Client: The target is a DUF4377 domain-containing protein from Cytophagia: MAKRAFLLLFFLLGSLSCSDNDIDIVEVEATVEDVRDVPGFEDCAWLLLFNGQQYKPSYLPPSYQEDGLQVRAKVELLTESASCNSSLELLRIEQIALAN

The starting nanobody, numbered sequentially along its chain, is: QVQLQESGGGLVQPGGSLRLSCAASGYTLSSFKMNWVRQAPGEGREWVSGIGGKNGSTYYADSVKGRFTIARDNVKNTLYLLMDSLKSDDTAVYYCARLIINKATKTAEYYWGQGTQVTVSS

Computed backbone of the complex, before any changes:
Amino acid sequence: MAKRAFLLLFFLLGSLSCSDNDIDIVEVEATVEDVRDVPGFEDCAWLLLFNGQQYKPSYLPPSYQEDGLQVRAKVELLTESASCNSSLELLRIEQIALAN
Amino acid sequence: QVQLQESGGGLVQPGGSLRLSCAASGYTLSSFKMNWVRQAPGEGREWVSGIGGKNGSTYYADSVKGRFTIARDNVKNTLYLLMDSLKSDDTAVYYCARLIINKATKTAEYYWGQGTQVTVSS
Repeated sequence: MAKRAFLLLFFLLGSLSCSDNDIDIVEVEATVEDVRDVPGFEDCAWLLLFNGQQYKPSYLPPSYQEDGLQVRAKVELLTESASCNSSLELLRIEQIALAN
Repeated sequence: QVQLQESGGGLVQPGGSLRLSCAASGYTLSSFKMNWVRQAPGEGREWVSGIGGKNGSTYYADSVKGRFTIARDNVKNTLYLLMDSLKSDDTAVYYCARLIINKATKTAEYYWGQGTQVTVSS
């Protein structure tokens, strides 16, 4: 009974992932930056730097909240600007790991 | 070195249209979020619109939504702002700009060109 329930849940999760036709997810190597000490960016807190540009994650897990941390992440770029600064692009982290 | 050159400004009547251009040399516009920022006489700079790097997502200030369109031509390495239904409140110098946060100096650095004047007179 538990194996059948687990298979059904796995199949439903797999179907949801496969049905996403607007795939705007990219894999990046990024640096975590604490910008709370930068005037005008105190409310931004944590940014990701990749490809020469800072991005605001909608959520950064606390275990990755270390200034200068090198990460590899799968991110979805969102259609909103970051509320803390309109010149920053907002993203959602789908997966994150240390860049080792 | 990196250079941004805005053009396409001018004098128009209310309700008119303009297309601003920003030519870049020294870097690839599609690698960065690029922005249009404007500054009216005697006022601070106001963010107007932005376009994301690789995915090309577009962003607009509430004051220009539905009237302005940002676009990028990656082959020409050129950024555009298409401005329709212009109002006197849109009168400003318009700059294309890139924001970089410099962690070493703890500063926000805006890189922009000389700007292009847009004047909407009734």

Consultant: All the structures and binding outcomes here are predictions from modelled complexes, not measurements.

Client: How does the Asn35Thr candidate stack up against the starting design on binding?

Consultant: Behind it, by prediction. Asn35, in the binder's CDR1, rests against target Ser87. With threonine, the complex has no reliable predicted arrangement, so I can only infer that the shorter, branched side chain fits that loop less well.

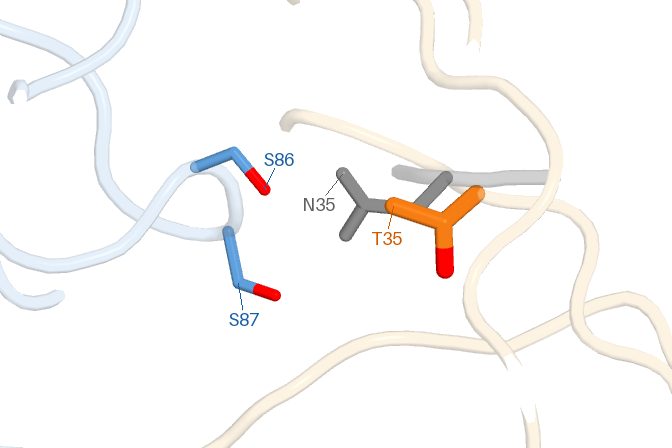
Asn35Thr near target Ser86 and Ser87, with the old side chain gray, the new one orange and target residues blue. Dashes in these pictures mark polar contacts in a single prediction; a bond that most other predictions lack is treated as absent in the text.

Client: Does Ile101Met improve affinity for the target?

Consultant: No, predicted affinity drops. Ile101 in CDR3 sits against target Val35, Val38, Phe41 and Gln54, and its backbone hydrogen bonds to that glutamine. The methionine candidate cannot be placed with confidence. Methionine is hydrophobic too, but longer and more flexible, so this largely nonpolar patch probably selects for shape as well.

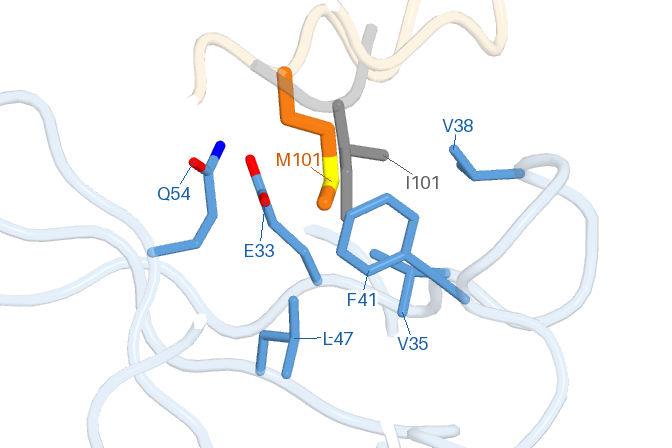
Ile101Met among target Val35, Val38, Phe41, Leu47 and Gln54.

Client: Does Leu99Thr give the target a stronger partner than the baseline?

Consultant: No, an equivalent one in the predictions. Leu99 in CDR3 lies against target Phe41, Ser87 and Leu88. Threonine gives up that packing, and binder Phe32 loses touch with target Gly52, but the backbone hydrogen bond from position 99 to target Gln53 survives. That bond may matter more than the packing. Leucine stays.

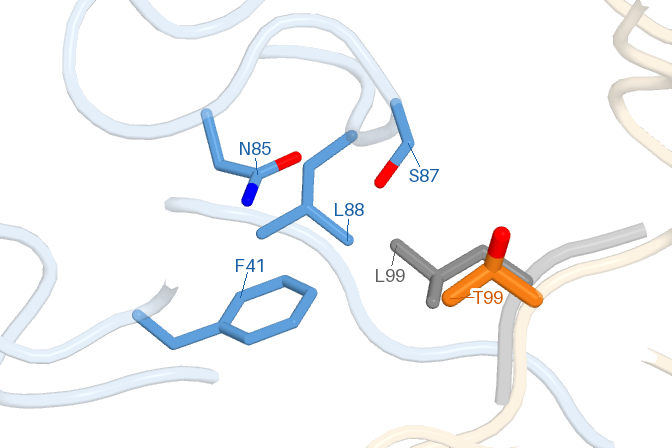
Leu99Thr beside target Phe41, Asn85, Ser87 and Leu88.

Client: If we introduce Lys33Ser, should we expect the binder to improve?

Consultant: No, expect a decline. Lys33 in CDR1 hydrogen bonds to target Ser81 and the backbone of Ser86, while lying along Ser87 and Glu89. The serine candidate has no dependable binding geometry. Serine is presumably too short to reach across this polar loop, and it lacks a positive charge to complement the glutamate.

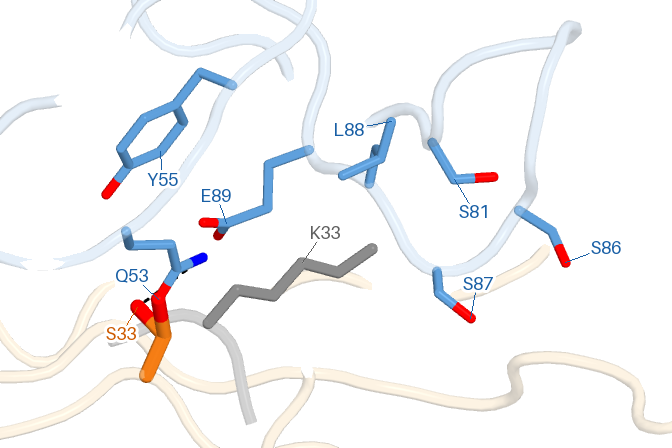
Lys33Ser with target Ser81, Ser86, Ser87 and Glu89.

Client: Where does Tyr110Arg land relative to the baseline?

Consultant: Below it, as computed. Tyr110 in CDR3 only grazes target Ser87, yet with arginine the binder's placement becomes uncertain. So faint a contact does not explain the decline.

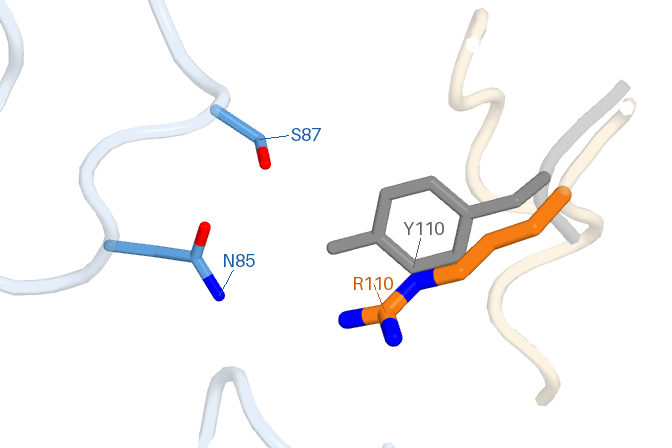
Tyr110Arg near target Asn85 and Ser87.

Client: How does Ser57Tyr compare with the baseline on binding?

Consultant: It is predicted to come out ahead. Ser57 in CDR2 hardly reaches target Leu78 and Thr79, whereas tyrosine packs against both and against Leu77. The broad ring seems to cover surface that serine leaves open. Ser57Tyr joins the baseline.

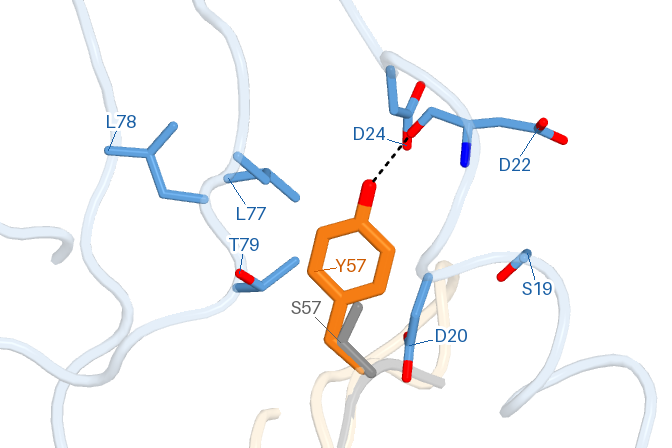
Ser57Tyr near target Asp24, Leu77, Leu78 and Thr79, with the old binder laid onto the new pose.

Client: Is affinity any better with Arg98Ser?

Consultant: No, predicted affinity drops sharply. Arg98 in CDR3 hydrogen bonds to the backbone of target Gly52, and with serine no trustworthy complex emerges. Serine probably cannot span that distance. Arginine may also support the shape of CDR3, though the contacts don't establish that.

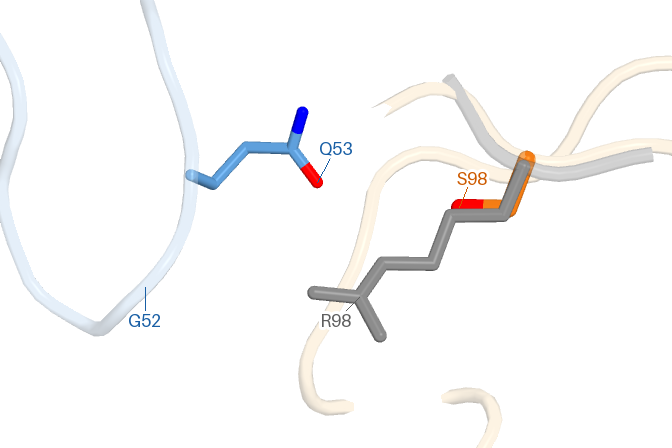
Arg98Ser beside target Gly52 and Gln53.

Client: Does Lys54Glu make a stronger partner for the target?

Consultant: No, the modelled partner is about as strong. Neither residue at this CDR2 position keeps a lasting contact with the target, which may be why reversing the charge matters so little. Binder Lys33 loses a hydrogen bond to the target's Leu88 backbone, and binder Tyr57 comes off target Leu77, without evident cost. The baseline keeps lysine.

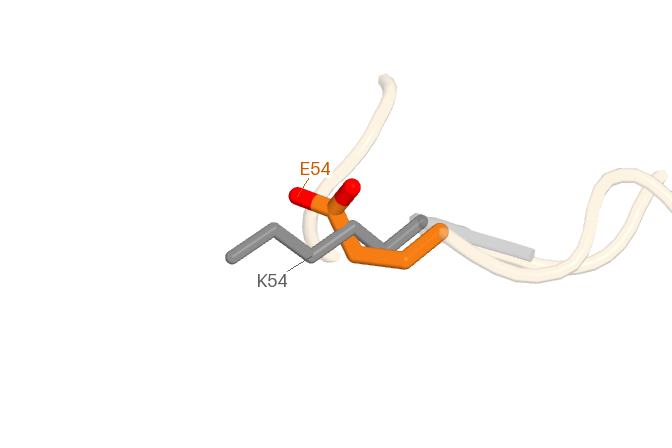
Lys54Glu, with no target residue close enough to be drawn.

Client: Should we expect an improvement from Lys103Ser?

Consultant: No, a decline is expected. Lys103 in CDR3 forms salt bridges with target Asp37 and Asp67, lies against Glu33 and Asp34, and hydrogen bonds to the Asp34 backbone. Serine reaches only Glu33, through packing and a hydrogen bond. The links from binder Lys33 to target Leu88 and binder Tyr57 to target Leu77 also go, but Lys54Glu loses those harmlessly. The likelier cause is removing a long, positive side chain from an acidic patch.

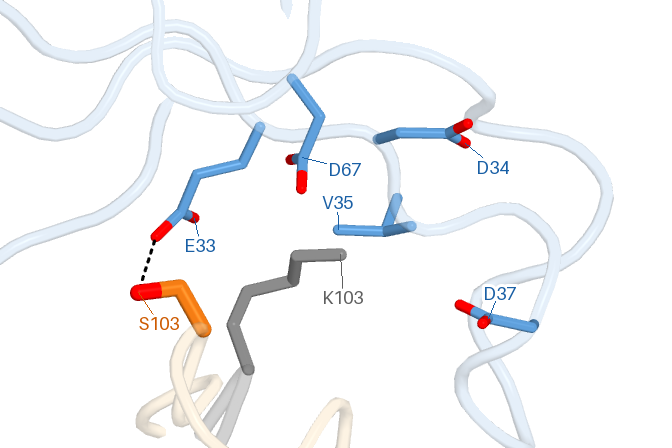
Lys103Ser among target Glu33, Asp34, Asp37 and Asp67.

Client: Where does Ile101Tyr fall relative to the baseline?

Consultant: Far below it in predicted binding. The binder's isoleucine contacts target Val38 and Phe41, with its backbone bonded to Gln54, while tyrosine leaves the binding arrangement unresolved. Taken with methionine, this suggests a site with limited room, where a large ring with a polar tip fits especially badly.

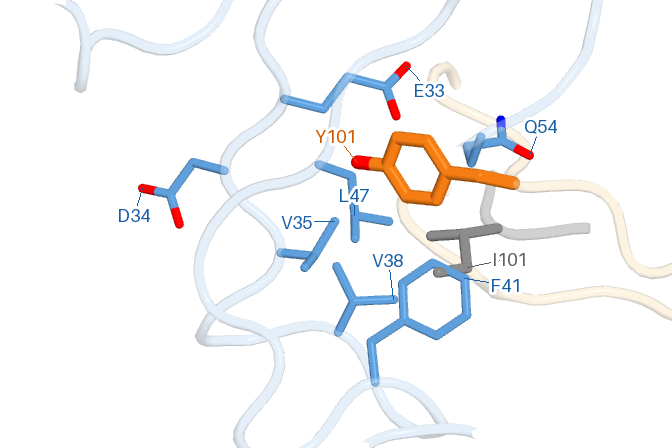
Ile101Tyr with target Val35, Val38, Phe41, Leu47 and Gln54.

Client: How does Ile100Phe stack up against the baseline?

Consultant: Ahead of it, the predictions say. Ile100 in CDR3 merely brushes target Gly52, Gln53 and Gln54. Phenylalanine settles against Gly52 and Gln54, although binder Tyr57 loses its contact with target Leu77. A flat ring plausibly suits the exposed backbone around a glycine. Ile100Phe is carried forward alongside Ser57Tyr.

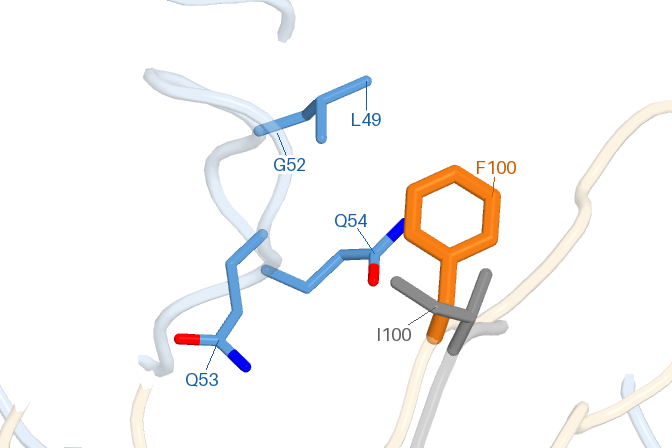
Ile100Phe beside target Leu49, Gly52, Gln53 and Gln54.

Client: Can you tell me whether Ile101Val improves affinity?

Consultant: Predicted affinity holds steady. The binder's valine keeps the backbone hydrogen bond to target Gln54 and the packing with Val38 and Phe41, while trading packing against Gln54 for Val35 and Leu47. Like isoleucine, it is compact and branches next to the backbone, which may be what methionine and tyrosine lack. Isoleucine remains.

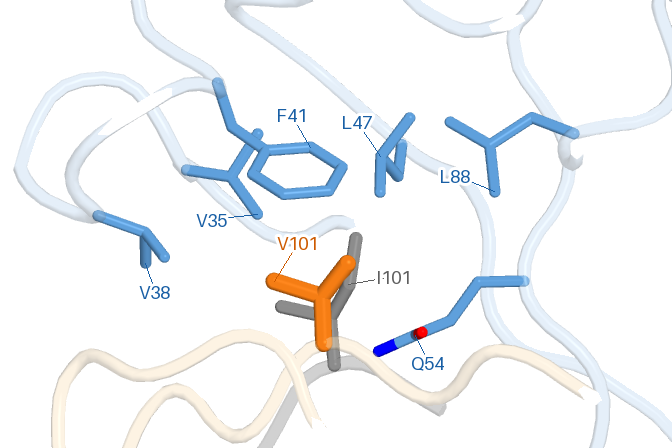
Ile101Val among target Val35, Val38, Phe41, Leu47 and Gln54.

Client: Does Gly53Phe give the target a stronger partner?

Consultant: Yes, a stronger one as modelled. Gly53 in CDR2 only skims target Glu89. Phenylalanine reaches target Phe50, Tyr55 and Leu77, and its backbone hydrogen bonds to Glu89. The ring probably fills an aromatic, hydrophobic site that glycine leaves empty.

Other contacts shift too. Binder Asn55 gains a hydrogen bond to target Asp24, binder Tyr57 regains target Leu77, and binder Lys33 swaps packing against target Ser87 for a bond to its backbone. Binder Phe32 leaves target Gly52. Gly53Phe enters the baseline.

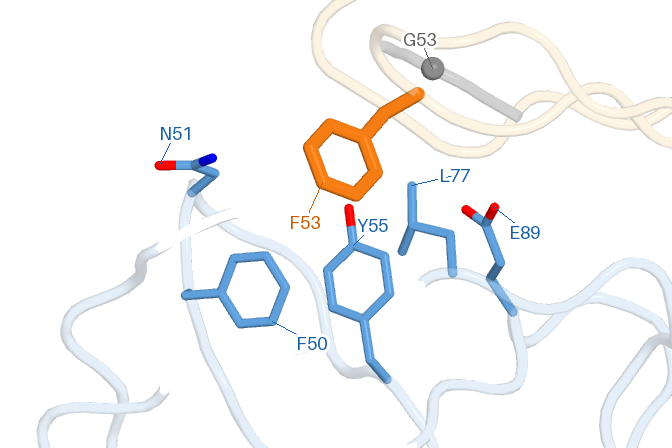
Gly53Phe with target Phe50, Tyr55, Leu77 and Glu89.

Client: If we introduce Tyr110Thr, should the binder improve?

Consultant: No, expect it to weaken. Binder Tyr110 now lightly touches target Phe41, Asn85 and Ser87. Threonine holds no stable contact, and binder Phe53 loses its backbone bond to target Glu89. The tyrosine may help position the binder indirectly.

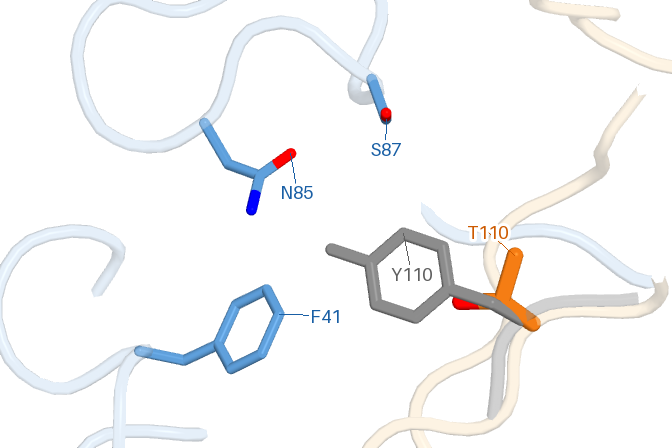
Tyr110Thr near target Phe41, Asn85 and Ser87.

Client: Where does Asn55Leu land against the baseline?

Consultant: Above it, by prediction. Asn55 in CDR2 touches and hydrogen bonds to target Asp24. Leucine gives up the bond but stays against Asp24 and adds Leu77, which binder Phe53 and Tyr57 also contact. Extending that hydrophobic cluster appears to be worth more than the polar bond. Asn55Leu is kept.

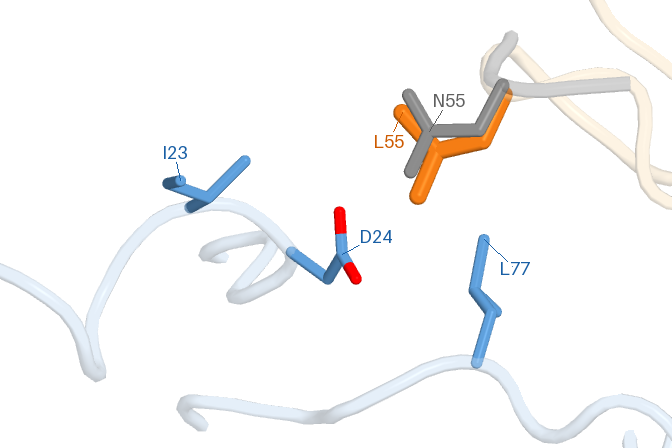
Asn55Leu beside target Ile23, Asp24 and Leu77.

Client: How does Tyr110Arg fare against this updated baseline?

Consultant: Far behind it in computed binding. The binder's light contacts from Tyr110 to target Phe41, Asn85 and Ser87 give way to nothing steady, while binder Lys103 picks up target Val35. Those changes don't account for so large a fall. Since arginine and threonine both do worse, the ring may be bracing CDR3 itself.

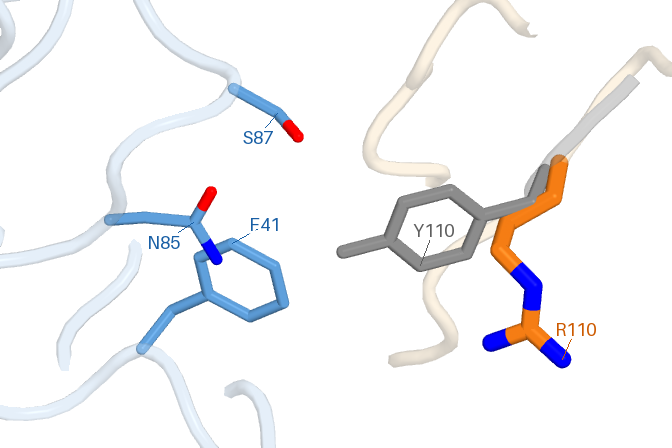
Tyr110Arg with target Phe41, Asn85 and Ser87.

Client: Does Leu99Met raise the binder's affinity?

Consultant: No, predicted affinity falls steeply. Methionine retains leucine's packing with target Phe41, Ser87 and Leu88 and its backbone bond to Gln53, so the contacts offer no explanation. Because the smaller threonine is tolerated in the starting design, extra length or flexibility could be the problem, though the baselines differ.

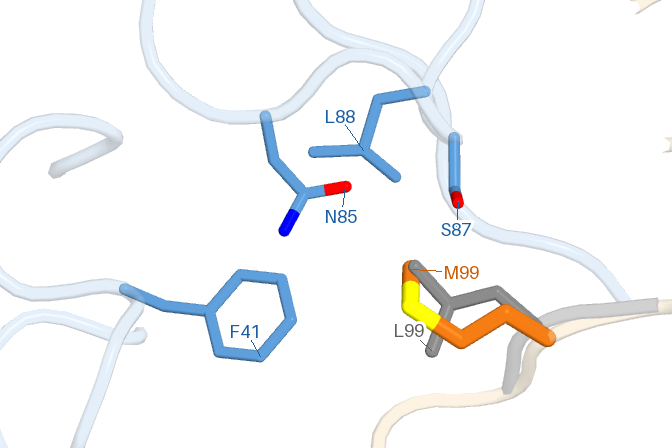
Leu99Met beside target Phe41, Asn85, Ser87 and Leu88.

Client: Would Tyr57Ser give the target a stronger partner than the baseline?

Consultant: No, a much weaker one is predicted. Here binder Tyr57 hydrogen bonds to target Asp24 and covers Leu77, Leu78 and Thr79, while serine just brushes Thr79. Binder Leu55 also loses target Leu77, and binder Lys33 exchanges its bond to the target's Ser87 backbone for one to Ser81. This reversal suggests that tyrosine both contributes directly and supports its neighbours, and it stays.

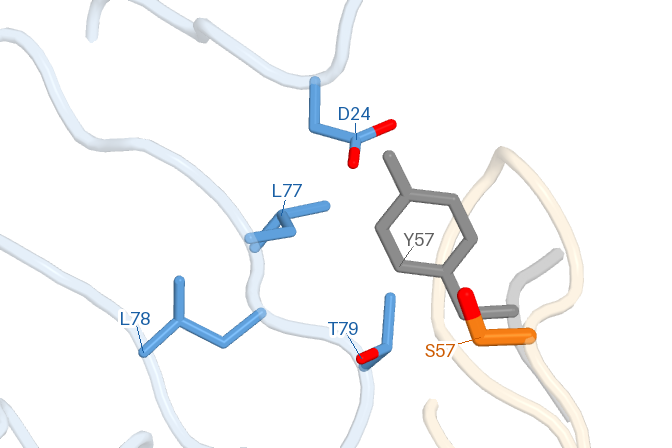
Tyr57Ser near target Asp24, Leu77, Leu78 and Thr79.

Client: Should we expect the binder to improve with Lys33Thr?

Consultant: No, expect a decline. Binder Lys33 hydrogen bonds to the backbone of target Ser86 and Ser87. Threonine loses those bonds and gains one to target Glu89, keeping the packing there and the backbone bond to Gln53. Binder Tyr59 also loses its hydrogen bonds to target Glu89 and the Leu78 backbone. As with serine, a short hydroxyl side chain seems a poor substitute for lysine's reach and charge.

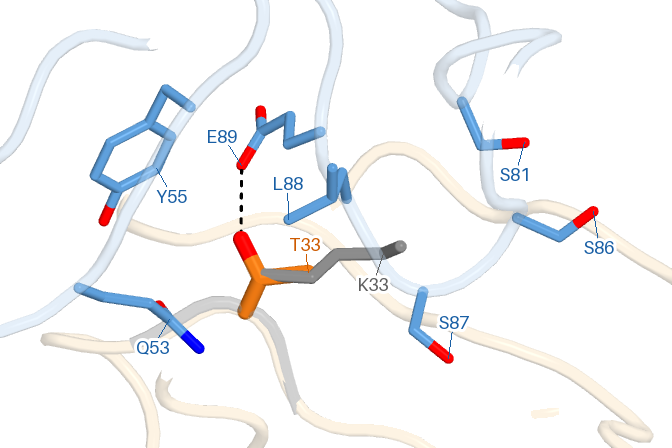
Lys33Thr with target Gln53, Ser86, Ser87 and Glu89.

Client: Which candidate is best overall?

Consultant: Gly53Phe/Asn55Leu/Ser57Tyr/Ile100Phe, which is predicted to bind far better than the start and has a confidently modelled interface. Its sequence is: QVQLQESGGGLVQPGGSLRLSCAASGYTLSSFKMNWVRQAPGEGREWVSGIGFKLGYTYYADSVKGRFTIARDNVKNTLYLLMDSLKSDDTAVYYCARLFINKATKTAEYYWGQGTQVTVSS

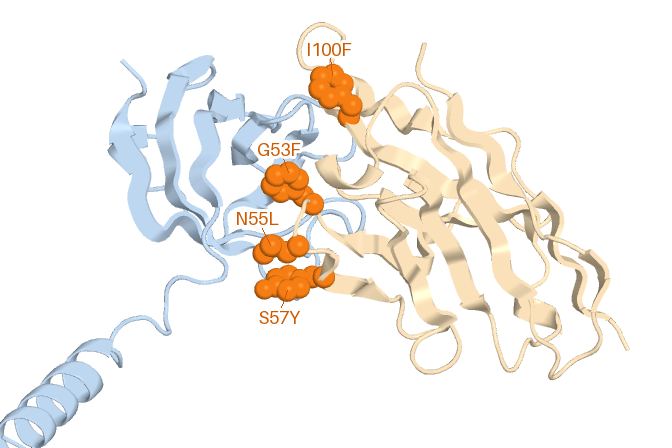
The whole final complex, with the target pale blue, the binder pale orange and the side chains that differ from the start as orange spheres.

Client: What does this target want from a binder?

Consultant: The predictions favor large hydrophobic side chains in CDR2, gathered around target Leu77. Binder Phe53 extends to target Phe50 and Tyr55, binder Leu55 adds to the cluster, and binder Tyr57 combines packing with a bond to target Asp24. Binder Tyr59 continues the interface along the adjoining target loop, although no candidate varies it.

In CDR3, they favor a ring at position 100 against target Gly52 and Gln54, flanked by modest side chains: leucine or threonine at 99, and isoleucine or valine at 101. The backbones of those flanking residues bond to target Gln53 and Gln54, respectively. They also favor long, positive binder residues: Lys33 at the target's serine-rich loop, Lys103 at its acidic patch, and Arg98, although its bond to target Gly52 is not evident in the final complex.

The predictions argue against shortening those basic residues or binder Tyr57, and against threonine at 35, methionine at 99, and methionine or tyrosine at 101. They also favor keeping binder Tyr110, which makes little contact with the target yet is costly to replace with arginine or threonine.